The chemical problem at this site was to cover a largely helical surface on which leucines and alanines lay beside charged side chains of both signs. A binder had to bury the greasy parts while accommodating the charges. The target was a bacterial putative pterin-4-alpha-carbinolamine dehydratase, and the binder was an antibody Fv.

Target sequence: MKEAFFMCAALTQSQIEEALKGLDGWSVEHAKLLKVYKLKDFKAALAFINLIGALAERLDHHPEIHNSWNRVTLRLCTHDAGGQITEKDLTLARAIQSVSLP

Starting Fv: VH: QVQLVQSGAEVRKPGASVTVSCKTSGYTFTDHDIVWVRQAPGQGLEWMGVILVNLGMSYFAQKFKGRVTLTRDTSTSTVFMELSSLRSDDTAIYYCAREPEIRYRGKSVWIIDFWGQGTLVTVSS VL: DIVMTQSPLSLPVTPGEAASISCRSSQSLLLTKGIYLLDWYLQKPGQSPQLLIYLVSNRHTGVPHRFSGSGSGTEFTLKISRVEAEDVGVYYCMQSLLPPTFGQGTKVEIK

Predicted starting complex, target first:
């Protein structure tokens, strides 16, 4: 069945570079999309993490989240594509980019 | 009965701001998100943004980011949409709509199920 | 942004006739296995839009069985098996992979 064999294809470096033009502050590190957010304080960081969680649930695609004080580091990749970057990662990054921060 | 009742029509000059309110009833206000969609005269529907009512946080179509602010007042079950730096092509009917989370094949998905009556905002010199 | 293209944009029909509206997306609307984020709305003359079909093929509460939806990937179809006078209005498809975008609309009218 077509649905049973669907796998998300890894993006080429050229595709990723083009997409990054519209994604201020996002970069590639070790085959993952990366962005670091520095919020006002720890309370704002936790609120931001909850918003990211809501977006991830809507897209059924979840980031690595690391938080220390007011810093939140997001790393995106796709397990089903061998831990590489796919269109799912770009979709999540674009959604995160549309957030209005406190 | 789920209802979304919007504030009345507004007229503004270019460069001004406008706020449209959306009062909800018939459900627990913080359970569901509220989207905003507009429709210019004789045109189709354009999604503007959504407020995650429980969190009080929002995200937007890129076109509106920086000009639209969504807020809510949980004590009155009301969402507010403010559009700033108005231009004549912002003349449109503005709709609020409820976007519940539902379960479908073991996943959460969001659908827009009830709409407000719309608010005409006219921007003219 | 994902572009949604509807066809036809105008659809005059005789009462009792079947109608078919096509919606094509610029990329796959697949969320996960078996789930495509494609909904249909009807805006009757002078009214707000109303949800008709969600997730390709699911009729919203109170929607008559003469409405059906199908499709996958980038191509989706709304069918009305026997058009009635109350079905006139503009039909919109919408995708919600973010940001949500609508098709241009298909105006269905009785001729």
């Amino acid at each position: 069945m077509k649905e049973a064999f669907f796998m998300c294809a890894a993006l080429t470096q050229s595709q990723i570079e083009e997409a990054l033009k519209g994604l201020d502050g996002w970069s590639v590190e070790h085959a993952k999309l990366l962005k670091v957010y520095k919020l006002k304080d720890f309370k704002a960081a936790l609120a931001f993490i909850n918003l990211i969680g809501a977006l991830a649930e809507r897209l059924d695609h979840h980031p690595e989240i690391h938080n220390s004080w007011n810093r939140v580091t997001l790393r995106l990749c796709t397990h089903d594509a061998g831990g590489q970057i796919t269109e799912k990662d770009l979709t999540l990054a674009r959604a995160i980019q549309s957030v209005s921060l406190p | 009965q789920v209802q979304l009742v919007q504030s009345g029509a507004e007229v503004r000059k270019p460069g001004a701001s406008v706020t449209v309110s959306c009062k909800t009833s018939g459900y627990t206000f913080t359970d569901h998100d509220i989207v905003w969609v507009r429709q210019a005269p004789g045109q189709g529907l354009e999604w503007m943004g959504v407020i995650l009512v429980n969190l009080g946080m929002s995200y937007f179509a890129q076109k509106f980011k920086g000009r639209v602010t969504l807020t809510r007042d949980t004590s009155t079950s009301t969402v507010f949409m403010e559009l700033s730096s108005l231009r004549s092509d912002d003349t449109a009917i503005y709709y609020c709509a409820r976007e519940p989370e539902i379960r479908y094949r073991g996943k959460s998905v969001w659908i827009i199920d009830f709409w407000g009556q719309g608010t005409l905002v006219t921007v003219s010199s | 942004d994902i572009v949604m293209t509807q066809s036809p944009l105008s659809l005059p029909v005789t009462p009792g006739e079947a109608a078919s509206i096509s919606c094509r997306s610029s990329q796959s609307l697949l969320l996960t296995k078996g789930i495509y984020l494609l909904d249909w709305y009807l805006q009757k003359p002078g009214q707000s839009p109303q949800l008709l079909i969600y997730l390709v093929s699911n009729r919203h509460t109170g929607v008559p069985h003469r409405f059906s939806g199908s499709g996958s990937g980038t191509e989706f179809t709304l069918k009305i098996s026997r058009v009635e006078a109350e079905d006139v209005g503009v039909y919109y498809c919408m995708q919600s992979l973010l940001p949500p975008t609508f098709g241009q609309g298909t105006k269905v009218e009785i001729k």

Nothing was measured: all structures and effects on binding were model predictions. Residues were numbered sequentially along each chain, not by an antibody scheme, and those of the binder are marked VH or VL. Each mutant was made from the running best, initially the starting Fv.

The first mutant was VH p.Trp110Arg, in CDR-H3, where the tryptophan lay against target Glu57 and Arg58. The prediction placed it below the running best, and it was dropped. The new arginine sat near target Arg58, and the salt bridge from VH Asp33 to that residue disappeared. Trading a broad ring for a repelling charge probably cost more than a few new contacts elsewhere returned.

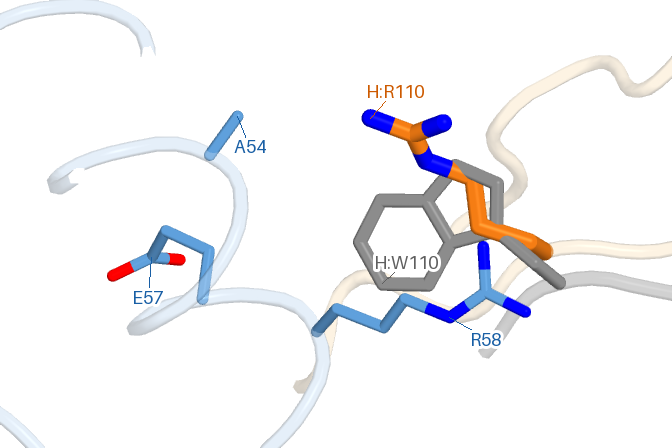
VH p.Trp110Arg with target Ala54, Glu57 and Arg58, the old side chain in gray, the new one in orange and target residues in blue. Dashes in these pictures mark polar contacts in a single prediction; a bond that most other predictions lack is treated as absent in the text.

VH p.Ser58Ala changed a CDR-H2 serine that only grazed target Val99 and Ser100. The takeaway was that predicted binding held steady, so the serine stayed. Alanine made similarly faint contact with target Leu51 and Ser100, suggesting that the hydroxyl had contributed little.

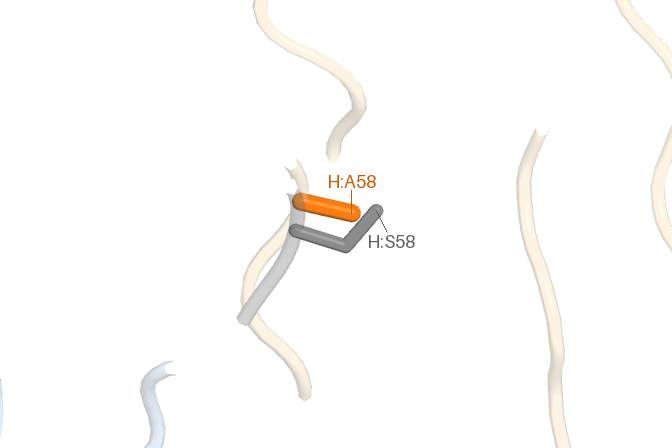
VH p.Ser58Ala, with no target residue near enough to be drawn.

VH p.Tyr59Asp replaced a CDR-H2 tyrosine that rested on target Leu55, Ser98 and Val99 and hydrogen-bonded to Arg58. This variant gave a large loss of predicted affinity and was discarded. The model could no longer place the Fv reliably. A short carboxylate was presumably a poor substitute for a ring covering hydrophobic side chains, even with an arginine nearby.

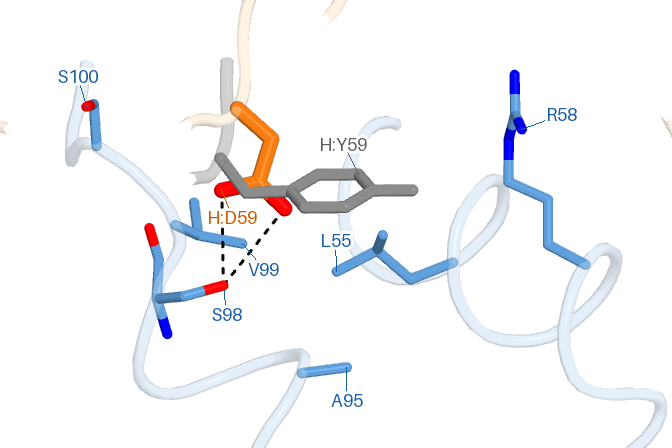
VH p.Tyr59Asp with target Leu55, Arg58, Ala95, Ser98, Val99 and Ser100.

Next came VH p.Met57Ile + VH p.Arg103Lys. The CDR-H2 methionine touched target Ala47 and Leu51, while the CDR-H3 arginine had no lasting target contact. Against the running best, the advantage in predicted binding went to the variant, and both mutations were carried forward. VH Ile57 met target Asn50 and Leu51, and VH Lys103 remained unengaged.

The Fv also settled into a different position. VH Tyr59 gained target Leu51 but left Ser98, framework VH Phe60 formed a backbone-to-backbone hydrogen bond with target Ser100, and VH Leu52 and Leu55 lost their contacts. The stiffer, branched isoleucine may have encouraged this seating, but neither mutation was tested alone.

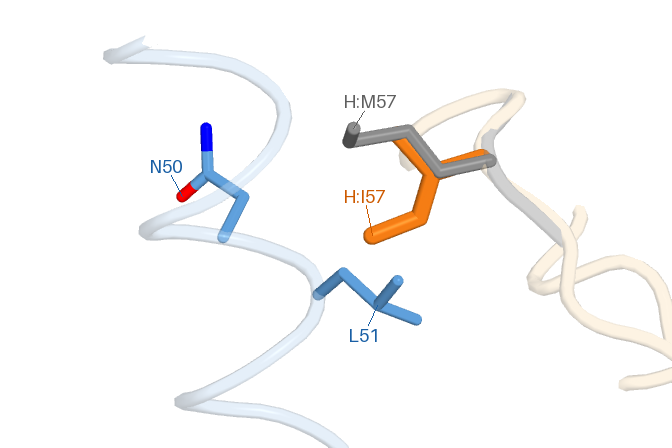
VH p.Met57Ile with target Asn50 and Leu51, the old binder overlaid on the new pose.

VH p.Asp33Asn neutralized a CDR-H1 aspartate that formed a salt bridge with target Arg58. The computed result placed it level with the running best, and the aspartate was retained. Asparagine only brushed the arginine. The bridge seemed dispensable, perhaps because VH Glu99 also supplied a countercharge.

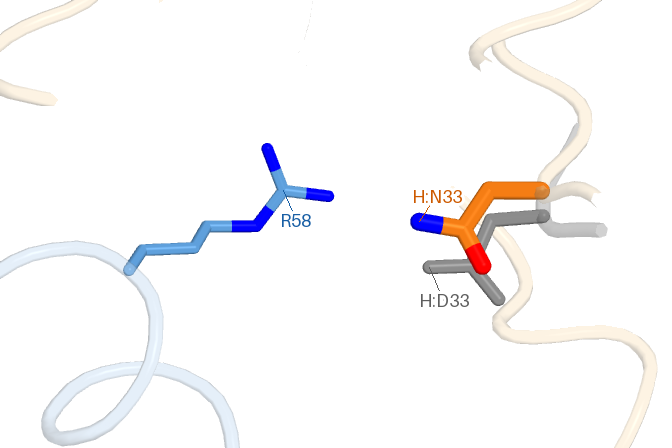
VH p.Asp33Asn with target Arg58.

VH p.Trp110Glu + VL p.Pro99Lys altered the tryptophan against target Glu57 and Arg58 and a CDR-L3 proline against target Ser98. Predicted binding deteriorated sharply, and neither was kept. VH Glu110 touched Arg58 without a salt bridge and lost Glu57, while VL Lys99 scarcely reached Ser98. The VH Asp33 bridge vanished, although VL Leu97 and Leu98 gained contacts. The blame could not be divided, but both mutants lacking the tryptophan had fared poorly, consistent with its flat surface mattering more than a charge of either sign.

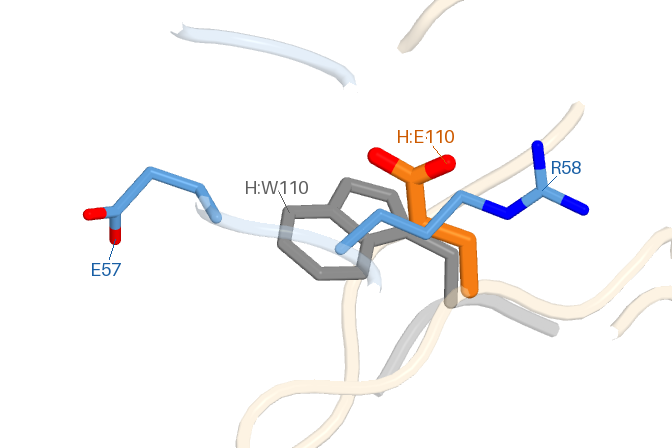
VH p.Trp110Glu with target Glu57 and Arg58.

In VH p.Ile57Ser + VL p.Leu31Glu, the isoleucine had contacted target Asn50 and Leu51, and the CDR-L1 leucine target Leu59 and Asp60. The variant showed a steep fall in predicted affinity and was set aside. No dependable arrangement of the complex emerged. Two hydrophobic contacts had been made polar at once, and either could have been responsible.

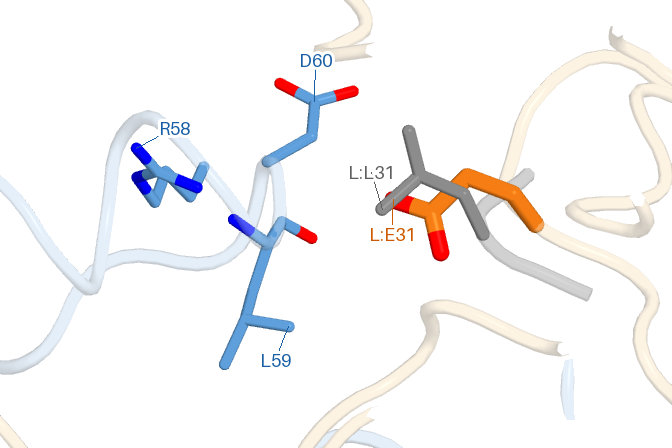
VL p.Leu31Glu with target Arg58, Leu59 and Asp60.

VL p.Leu31Glu was then made alone, again replacing the leucine against target Leu59 and Asp60. In modelled binding, the running best held a wide advantage and stood. The glutamate lay close to target Asp60, the Fv moved, and VH Ile57 and Tyr59 both lost contacts. Repulsion between carboxylates, together with lost cover for target Leu59, was the likely cause. This mutation thus sufficed for a large predicted loss, leaving the effect of VH Ser57 unknown.

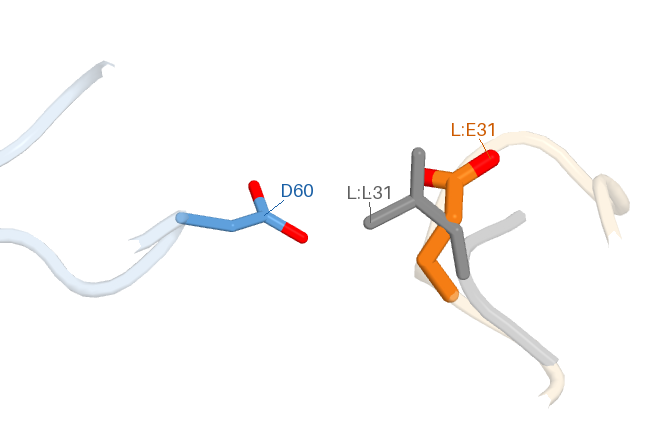
VL p.Leu31Glu with target Asp60, the old binder overlaid on the new pose.

VL p.Leu31Val shortened the same leucine beside target Leu59 and Asp60. The prediction put it on a par with the running best, so leucine stayed. Valine kept the Leu59 contact and gave up Asp60, which took a hydrogen bond from VL Thr32. The position appeared to tolerate a smaller side chain that remained nonpolar.

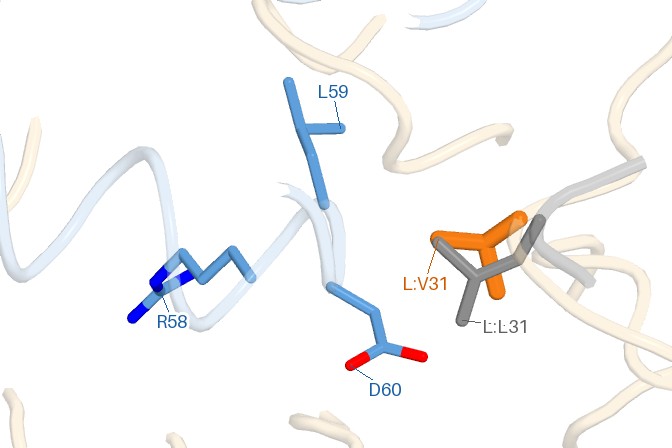
VL p.Leu31Val with target Arg58, Leu59 and Asp60.

VL p.Leu30Thr changed the neighboring leucine, which had no persistent contact with the target. Expected binding held steady, and the mutation was not adopted. Threonine was equally unengaged, which probably explained why polarity was harmless here.

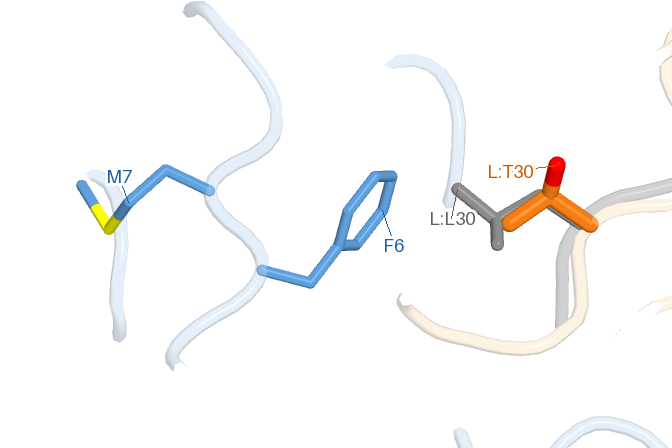
VL p.Leu30Thr with target Phe6 and Met7.

VH p.Glu99Pro removed the CDR-H3 glutamate that was salt-bridged to target Arg58. The variant suffered a large predicted affinity loss and was rejected. The model found no trustworthy binding position. This bridge may have mattered more than the one from VH Asp33, but proline also restricts the backbone and could have distorted the loop.

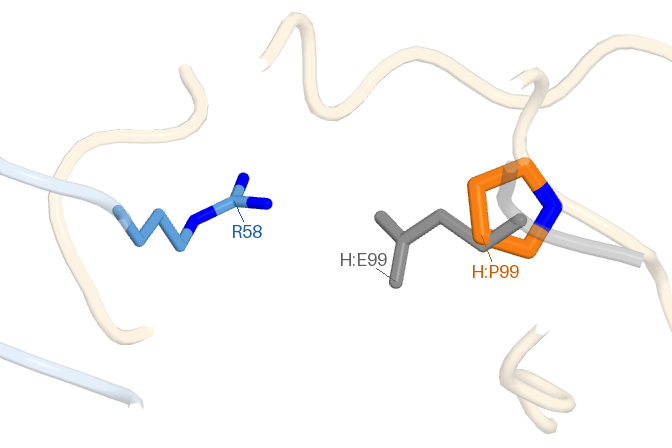
VH p.Glu99Pro with target Arg58.

VL p.Pro99Ala replaced the proline resting on target Ser98. The comparison of predicted binding favored the variant, which became the running best. Alanine preserved the contact and added a hydrogen bond from its backbone to Ser98. VL Leu97 reached target Thr91 and VL Leu98 reached Arg94, while VH Lys107 and VL Leu31 stopped resting against target Asp60. Removing the proline ring frees a backbone NH, a plausible source of the gain. Lysine had offered that NH too, but was much bulkier and came paired with another mutation.

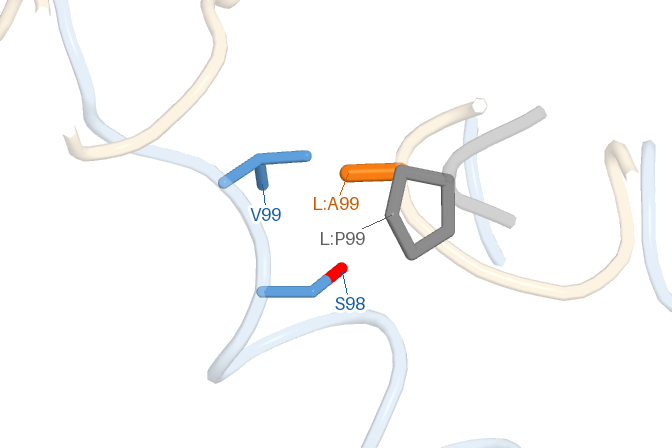
VL p.Pro99Ala with target Ser98 and Val99.

VH p.Asn54Asp added charge at a CDR-H2 position that made no regular target contact. It was computed to be level with the running best and was not carried forward. The aspartate found no partner on the target either, so its charge probably had little to act on.

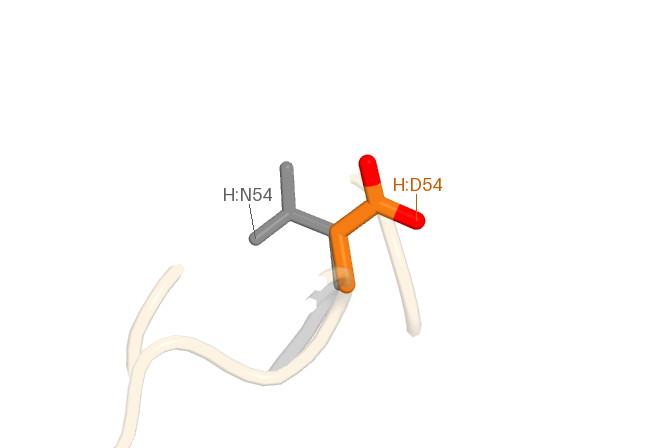
VH p.Asn54Asp, with no target residue near enough to be drawn.

VH p.Ile57Val + VH p.Tyr59His reduced two CDR-H2 side chains. The isoleucine by then touched only target Asn50, while the tyrosine covered target Leu51, Leu55 and Val99 and hydrogen-bonded to Arg58. Predicted binding deteriorated, and the pair was dropped. Valine moved to target Ala47 and Leu51. Histidine kept Leu51 and Val99 but lost Leu55 and the hydrogen bond. A smaller, more polar ring may have filled the patch less well, in line with the aspartate result, though the valine could have contributed.

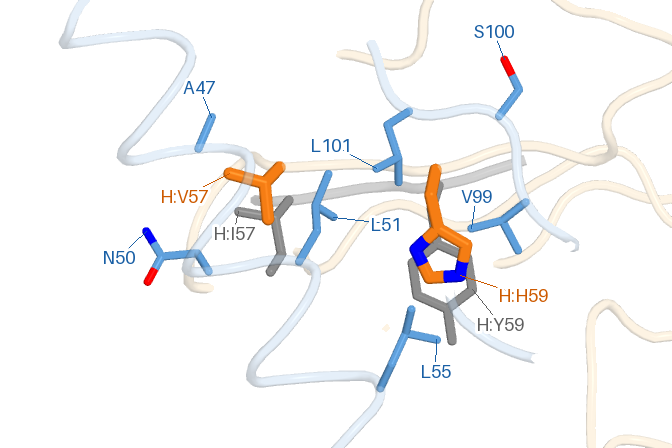
VH p.Ile57Val + VH p.Tyr59His with target Ala47, Asn50, Leu51, Leu55, Val99, Ser100 and Leu101.

VH p.Val109Lys changed a CDR-H3 valine with no consistent target contact. The variant brought a gain in predicted affinity and became the running best. The lysine did not engage the target either. In CDR-H2, VH Leu52 and Ile57 regained target Leu51 and VH Leu55 regained Asn50, while VH Tyr59 left Leu51 and VH Phe60 left target Pro102. The contacts did not explain how the lysine produced this effect.

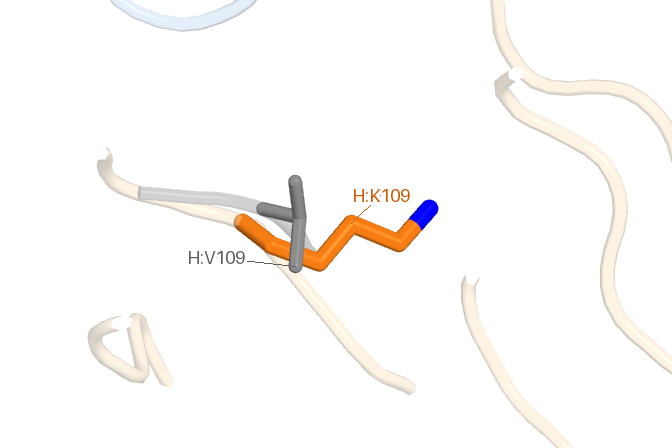
VH p.Val109Lys, with no target residue near enough to be drawn.

The best design overall carried VH p.Met57Ile + VH p.Arg103Lys + VH p.Val109Lys + VL p.Pro99Ala. It was predicted to bind far better than the starting Fv, with a confidently modelled interface.

Final Fv: VH: QVQLVQSGAEVRKPGASVTVSCKTSGYTFTDHDIVWVRQAPGQGLEWMGVILVNLGISYFAQKFKGRVTLTRDTSTSTVFMELSSLRSDDTAIYYCAREPEIKYRGKSKWIIDFWGQGTLVTVSS VL: DIVMTQSPLSLPVTPGEAASISCRSSQSLLLTKGIYLLDWYLQKPGQSPQLLIYLVSNRHTGVPHRFSGSGSGTEFTLKISRVEAEDVGVYYCMQSLLAPTFGQGTKVEIK

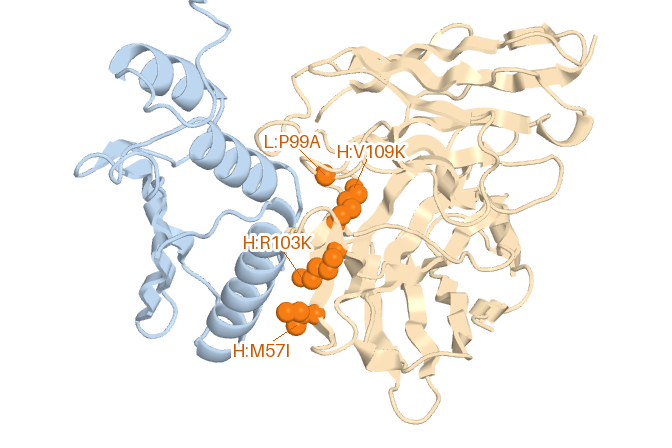
The final complex, with the target in pale blue, the binder in pale orange and side chains that differ from the start as orange spheres.

The predictions favored a binder that surrounded target Arg58, with tryptophan at VH 110 lying against it and Glu57, and glutamate at VH 99 pairing with its charge. The second bridge, from VH Asp33, could be given up. They favored nonpolar cover for the hydrophobic stretches: tyrosine at VH 59 over target Leu55, Val99 and Leu101, aliphatic side chains at VH 52, 55 and 57 around target Asn50 and Leu51, and leucine or valine at VL 31 against target Leu59.

At the edge of the site, they favored alanine at VL 99, with its backbone free to bond to target Ser98. The final model also had VL Leu97 and Leu98 along target Thr91, Arg94 and Ala95, framework VH Phe60 and Gln62 hydrogen-bonded to the target backbone, and VH Lys107 paired with target Asp60, although none of these was tested by mutation. Lysine at VH 109 was preferred for reasons that remained unclear. The changes to avoid, according to the predictions, were a positive charge facing target Arg58, a negative charge facing target Asp60, proline at VH 99, and smaller polar or charged replacements for the aromatic rings at VH 59 and 110.